# Mutating a minibinder against a HicA family toxin

The binder covers a patch of the target made of exposed strands, neighboring loops and part of a helix, a surface rich in arginine, lysine and histidine. The target is an addiction module toxin of the HicA family from unclassified Candidatus Riflebacteria, or possibly one domain of that protein. All structures and binding outcomes here are computed predictions, not measurements.

Target sequence: MTKVPRITAKELISVLEKMGFKQIRQTGSHRIFRNEHGVRATVPDHPGKIIHPKIIKTILQDTDLQLEDFIKLI

Starting binder, 87 residues: SSYTKRDLERFLRFLKRELRRHPRRFKRNFPRYKRRFERILNDVARQAGGSGSSSSGSSSSDDVATDDDITAFRNELYYLESAVEEL

Backbone model:
Amino acid sequence: MTKVPRITAKELISVLEKMGFKQIRQTGSHRIFRNEHGVRATVPDHPGKIIHPKIIKTILQDTDLQLEDFIKLI
Amino acid sequence: SSYTKRDLERFLRFLKRELRRHPRRFKRNFPRYKRRFERILNDVARQAGGSGSSSSGSSSSDDVATDDDITAFRNELYYLESAVEEL
């Protein structure tokens, strides 16, 4: 029933920061985030553009977050 | 194989320009473009995984992709695929 949220990079970055991720580098249009456990998240920053659903799914898998918990932080 | 991070960046810029300027031609050619992009990306990724056997020419270190670069390249291909599907 719960669908992958359709959010921008700004919204995704806000959620990652709430989870303790900090930007550690940038490569092209992508910002690289890392938390204290060494988990990485790679965020495409195309202003105003909705992030591709496969990318959101990849980030949830890499961060081991449940979709419903992720949505609460938006 | 001889492909570098810079080669893939250049190919990506070409693909984005083709999509913008010639969208129908781009859609028609996209299966070939995707296969070539993936082959080059795999070659670049293989070089990144072999960090102990770096290429000669230390001034070319920016030509060696990191794992983050590889992820970023894959993400850009997703956006191109979506754009083609919308055509």

The binder engages the target mainly through helix 3. Early in that helix, D68 and D69 form salt bridges with the target's R40 and R25, respectively, and T71 rests on target T42. In the middle, A72, N75 and E76 gather around target H30. Farther along, Y78, Y79 and S82 meet the region around target H52 and I55.

Mutations always refer to the binder. Each variant is built on the running best, initially the starting design, and compared with it.

## N75T

Binder N75, in helix 3, hydrogen bonds to target H30 and lies against both H30 and I55. N75T, applied to this binder, yields a much looser predicted binder of the target. No reliable bound arrangement emerges, so new contacts cannot be assigned. Threonine is shorter and branches near the backbone, and probably cannot put a polar group where the asparagine amide sits. N75 stays.

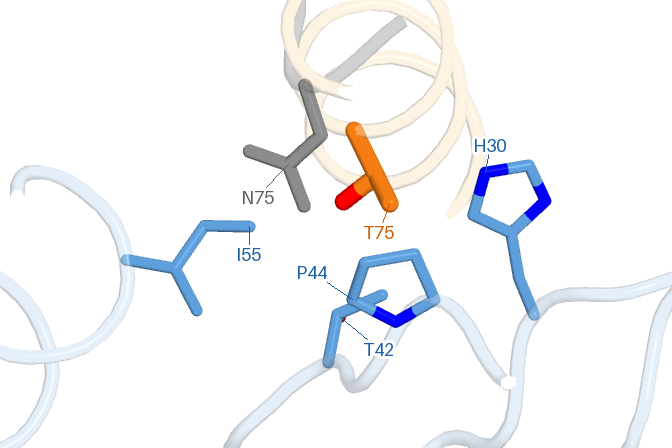
N75T, with the old side chain in gray, the new one in orange and target H30, T42, P44 and I55 in blue. Here and below, any dashes link polar atoms that lie close in one sampled model; only those that persist from model to model count as bonds in the text.

## A72H

The methyl group of binder A72 rests against target H30, a strand residue. Looking at A72H, the predicted binding verdict is strongly unfavorable. The variant has no dependable placement on the target. A likely reason is that the helix passes too close to H30 here to admit an imidazole ring. The alanine is kept.

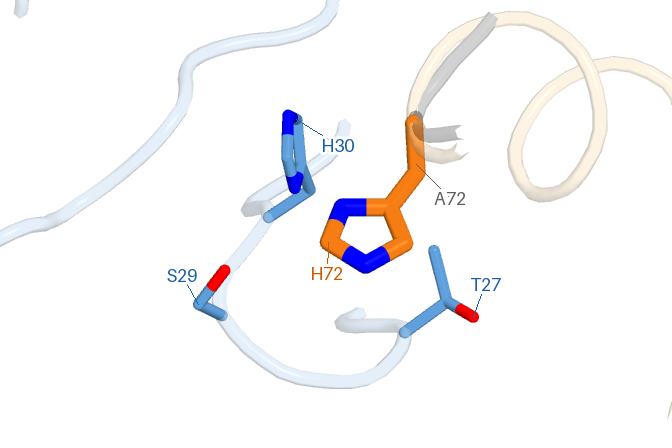
A72H laid onto the earlier design's pose, beside target T27, S29 and H30.

## K5L and N75K

Binder K5, in helix 1, only grazes target T27, while N75 contacts target H30 and I55. Consider K5L with N75K. Relative to the running best, the predicted affinity is sharply lowered, and the complex is too uncertain to read. A long, positive lysine seems a poor substitute for a compact amide on this basic surface, but the effect of K5L cannot be separated out. Neither mutation is kept.

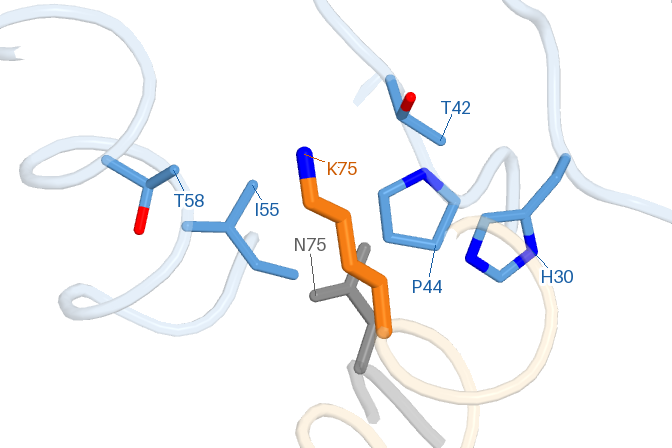
N75K among target H30, T42, P44, I55 and T58.

## E76S

Binder E76 hydrogen bonds to S29 and H46 in the target's loops and leans on H30. Judged against the running best, the E76S variant's predicted hold on the target is far looser. Its position on the target is unresolved. Serine lacks both the reach and the negative charge of glutamate, and either loss could matter. E76 remains.

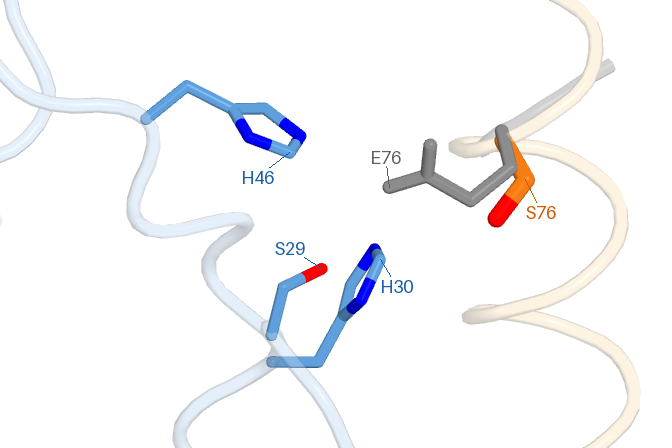
E76S near target S29, H30 and H46.

## T66D and S82G

Binder T66, in the loop before helix 3, just brushes target R25. Binder S82 hydrogen bonds to target H52. For T66D with S82G versus the running best, the computed outcome is positive for binding.

D66 forms a salt bridge with R25, whereas G82 keeps only a faint contact with H52. Binder Y79 also loses its packing against H52 and its hydrogen bond to that residue's backbone. The new charge pair plausibly outweighs these losses, although neither mutation is tested alone. Both are carried into the new running best.

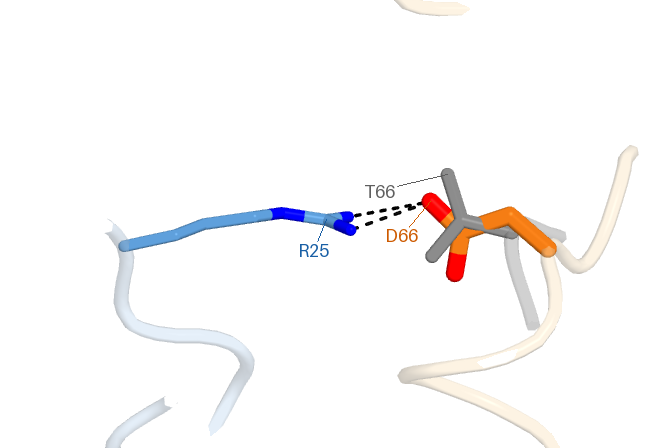
T66D beside target R25.

## D68Y and D69P

In the running best, binder D68 pairs with target R25 and R40 and touches I32. Binder D69 pairs with R25 and hydrogen bonds to target T27. D68Y with D69P, applied to this binder, yields a looser predicted binder of the target.

Y68 now lies against T27 and P69 against I32. Binder N75 gains contact with target P44, but the salt bridges at 68 and 69 are gone, as is that of D66. Removing acids from beside the arginines is the likely cost, and proline may also disturb the helix. The individual effects are unknown, and both mutations are dropped.

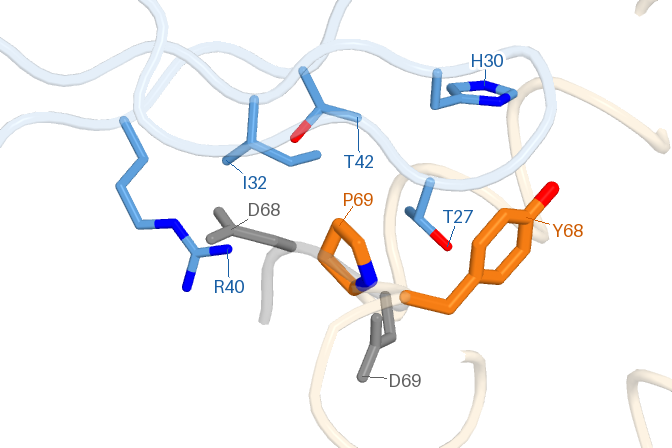
D68Y and D69P, with the old binder laid onto the new pose, near target T27, H30, I32, R40 and T42.

## E76M

Binder E76 still reaches target S29, H30 and H46. Looking at E76M, the computed binding verdict is heavily unfavorable, with no trustworthy bound structure. Methionine offers comparable length but no charge and little capacity for hydrogen bonding. Taken with E76S, this suggests that the site needs a carboxylate held at glutamate's reach. The running best is unchanged.

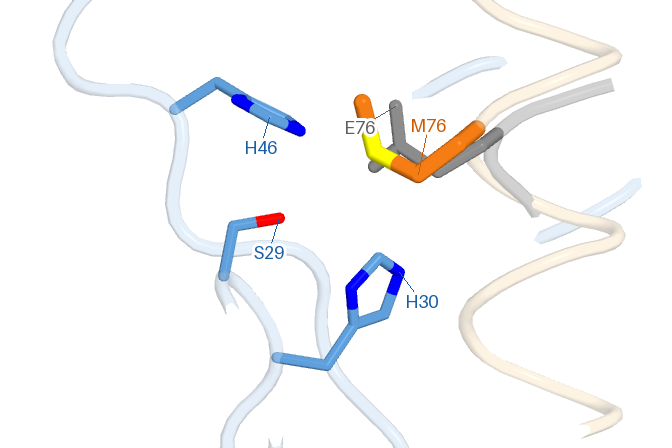
E76M near target S29, H30 and H46.

## Y78H

The ring of binder Y78 lies across target H52 and the helical residues K54 and I55. Consider Y78H. Relative to the running best, the modelled affinity is greatly lowered, and the binder finds no well-defined pose. The smaller, more polar histidine may fail to reproduce tyrosine's fit over this patch. Y78 is retained.

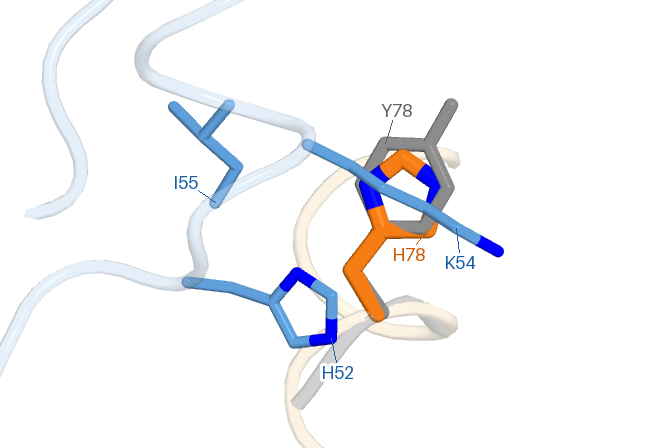
Y78H laid onto the earlier design's pose, against target H52, K54 and I55.

## Y79E

Binder Y79 now sits against target P44, H46 and I55. Judged against the running best, the Y79E variant's predicted hold on the target is firmer.

E79 hydrogen bonds to H46 and still touches I55. Meanwhile, binder E76 gives up its own bond to H46, and Y78 loses contact with target H52. Glutamate seems to suit this spot because its carboxylate can engage the histidine while its methylene groups meet the isoleucine. The added negative charge may also complement the basic surface. Y79E joins the running best.

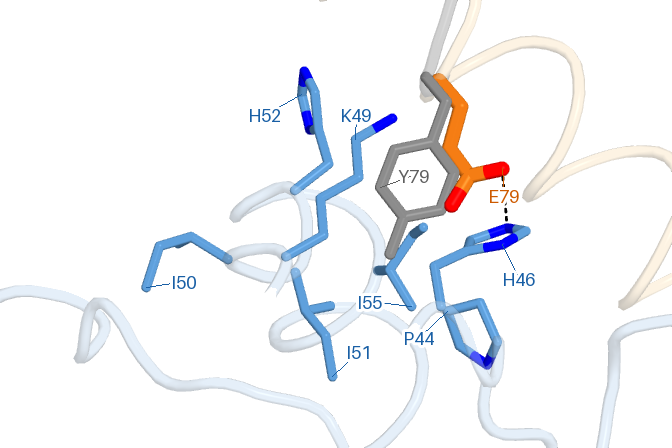
Y79E amid target P44, H46, K49, H52 and I55.

## A72N

Binder A72 still sits against target H30. For A72N versus the running best, the computed outcome is strongly negative for binding.

N72 touches H30 too, and binder E79 gains contact with target P44. However, binder N75 loses both its hydrogen bond and its packing with H30, and D69 loses its salt bridge to target R25. The extra bulk appears to displace neighboring interactions, consistent with the A72H result. A72 stays.

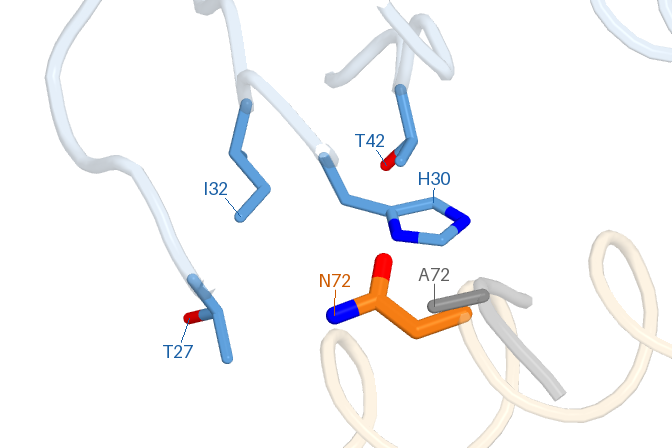
A72N beside target T27, H30, I32 and T42.

## N75Q

Binder N75 bonds to target H30 and nestles between it and I55. N75Q, applied to this binder, yields a far looser predicted binder of the target.

Q75 keeps those interactions, adds contact with target T42 and P44, and hydrogen bonds to the T42 backbone. Only binder E79's contact with I55 is lost, so the contacts do not explain such a large drop. Perhaps the longer side chain fits only with strain. The mutation is discarded.

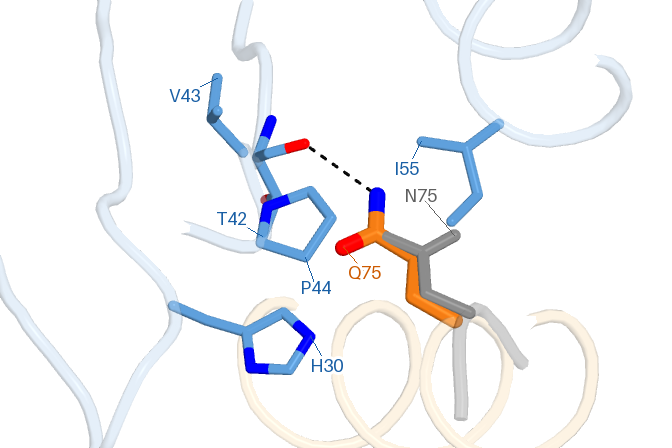
N75Q among target H30, T42, V43, P44 and I55.

## Y78F

Binder Y78 now rests on target K54 and I55. Looking at Y78F, the predicted binding verdict is very unfavorable, and no credible complex is obtained. Phenylalanine removes only the hydroxyl, for which no hydrogen bond to the target is seen, so the contacts leave this result unexplained. With Y78H, it suggests that an aromatic ring alone is insufficient. The tyrosine stays.

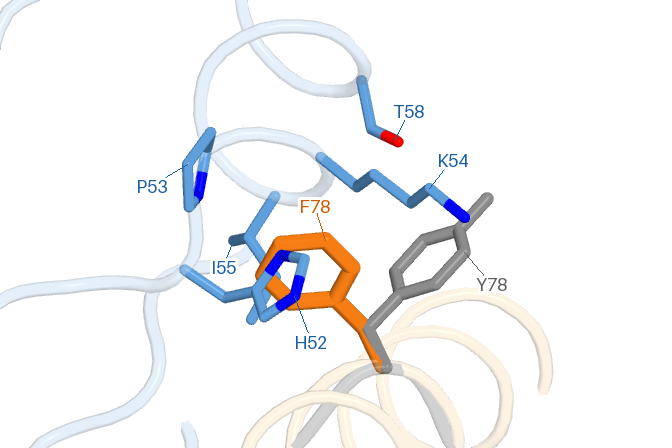
Y78F laid onto the earlier design's pose, near target H52, K54, I55 and T58.

## D69E

Binder D69 forms a salt bridge with target R25. Consider D69E. Relative to the running best, the predicted affinity is raised.

E69 keeps the salt bridge, and farther along the helix binder E79 gains contact with target P44. The extra methylene may let the charges pair while the helix settles more comfortably. That same P44 contact appears with A72N, however, so it is no guarantee of improvement. D69E is carried forward.

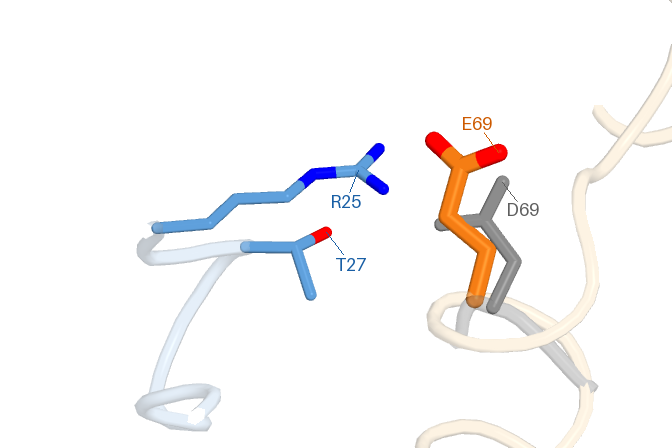
D69E beside target R25 and T27.

## S56E

Binder S56 lies in a loop and has no persistent contact with the target. Judged against the running best, the S56E variant's predicted hold is neither firmer nor looser. E56 also stays clear of the target, suggesting that negative charge does little without a nearby partner. The mutation is not adopted.

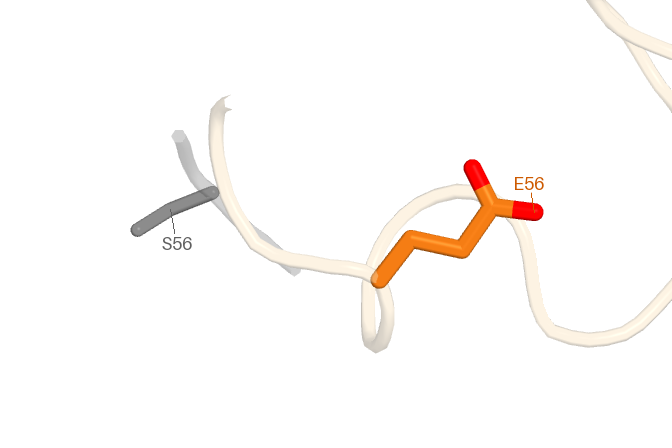
S56E, with the old binder laid onto the new pose and no target residue close enough to draw.

## H22D and S56E

Binder H22 and S56 both occupy loops without lasting target contacts. For H22D with S56E versus the running best, the computed outcome is flat for binding. Neither new acid engages the target, which again suggests that placement matters more than net charge. Neither mutation is carried forward.

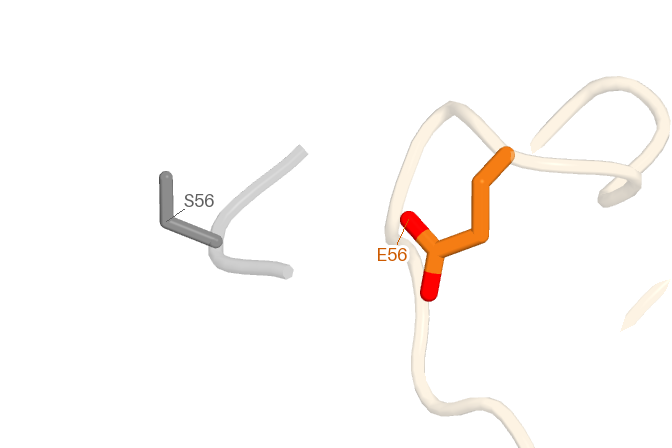
S56E in the double mutant, with the old binder laid onto the new pose and no target residue within drawing range.

## N75L

Binder N75 retains its hydrogen bond to target H30 and its contacts with H30 and I55. N75L, applied to this binder, yields a much looser predicted binder of the target.

L75 fits against target H30, T42 and I55, but its side chain cannot hydrogen bond. Binder E76 also loses its bond to target S29. Leucine approximates asparagine's shape without its polarity, while glutamine offers the amide at a different length, so the position probably needs both features together. N75 is kept.

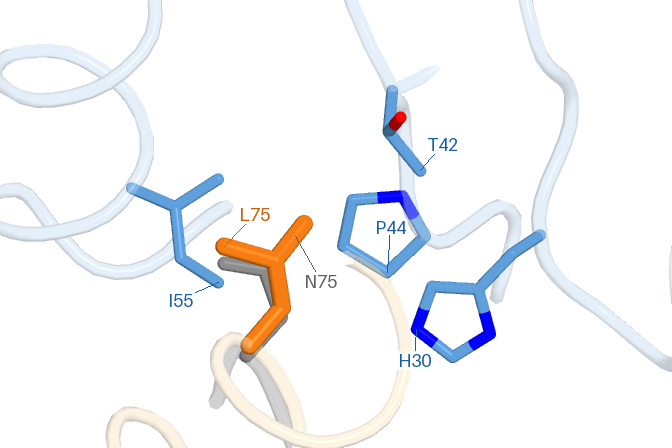
N75L among target H30, T42, P44 and I55.

## D66E

Binder D66 reaches from its loop to form a salt bridge with target R25. Looking at D66E, the predicted binding verdict is unfavorable.

E66 makes no stable target contact, and binder E69 loses its salt bridge with R25 as well. The charge is unchanged, so geometry is the likely cause: the shorter aspartate may organize the acids around this arginine better. D66 stays.

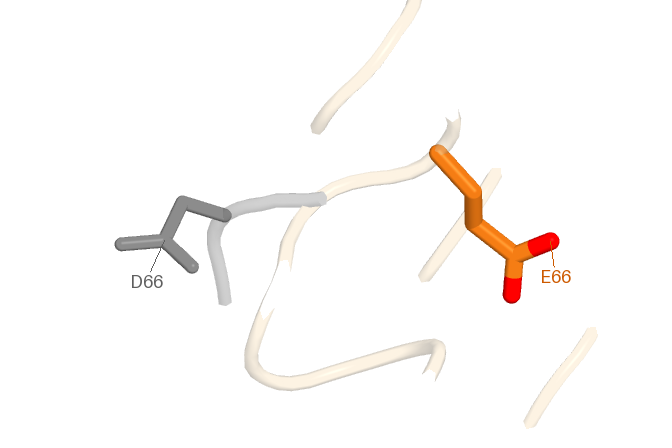
D66E, with the old binder laid onto the new pose and no target residue near enough to show.

## The best design

The best design overall carries T66D, D69E, Y79E and S82G. It is predicted to bind far better than the starting design, and its interface is modelled with confidence.

Final sequence: SSYTKRDLERFLRFLKRELRRHPRRFKRNFPRYKRRFERILNDVARQAGGSGSSSSGSSSSDDVADDDEITAFRNELYELEGAVEEL

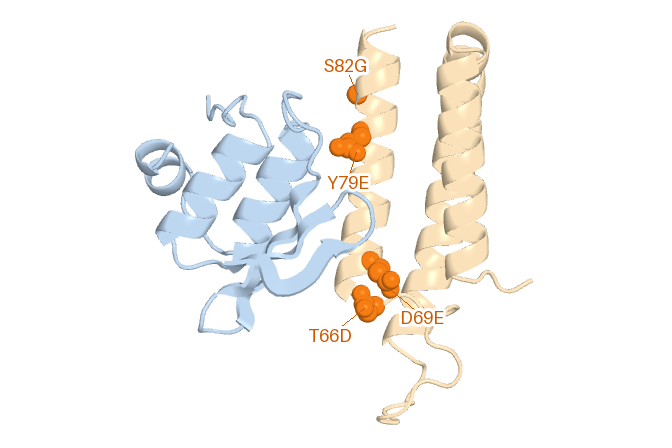
The whole final complex, with the target in pale blue, the binder in pale orange and the side chains that differ from the start as orange spheres.

## What this target wants from a binder

The predictions favor a helix with carefully placed acids. Binder D66, D68 and E69 cluster around target R25, with D68 also reaching R40 and I32. Length matters at each site separately: aspartate is preferred at 66 and glutamate at 69.

Around target H30, the predictions favor a small alanine at binder position 72, asparagine at 75 and glutamate at 76, which bonds to target S29. Every substitution tried at these positions brings a large predicted loss. Binder T71 rests on target T42 but is not tested.

Farther along, the favored residues are tyrosine at 78, against target K54 and I55, and glutamate at 79, against P44, H46 and I55. In the final model, target K54 also pairs with binder E81 and lies close to the like-charged binder K34, though neither position is varied.

The predictions argue against adding bulk at 72, stripping the acids that face R25 and R40, and assuming that conservative swaps at 66, 75 or 78 are harmless. Acids added to the loop positions away from the target bring no predicted gain.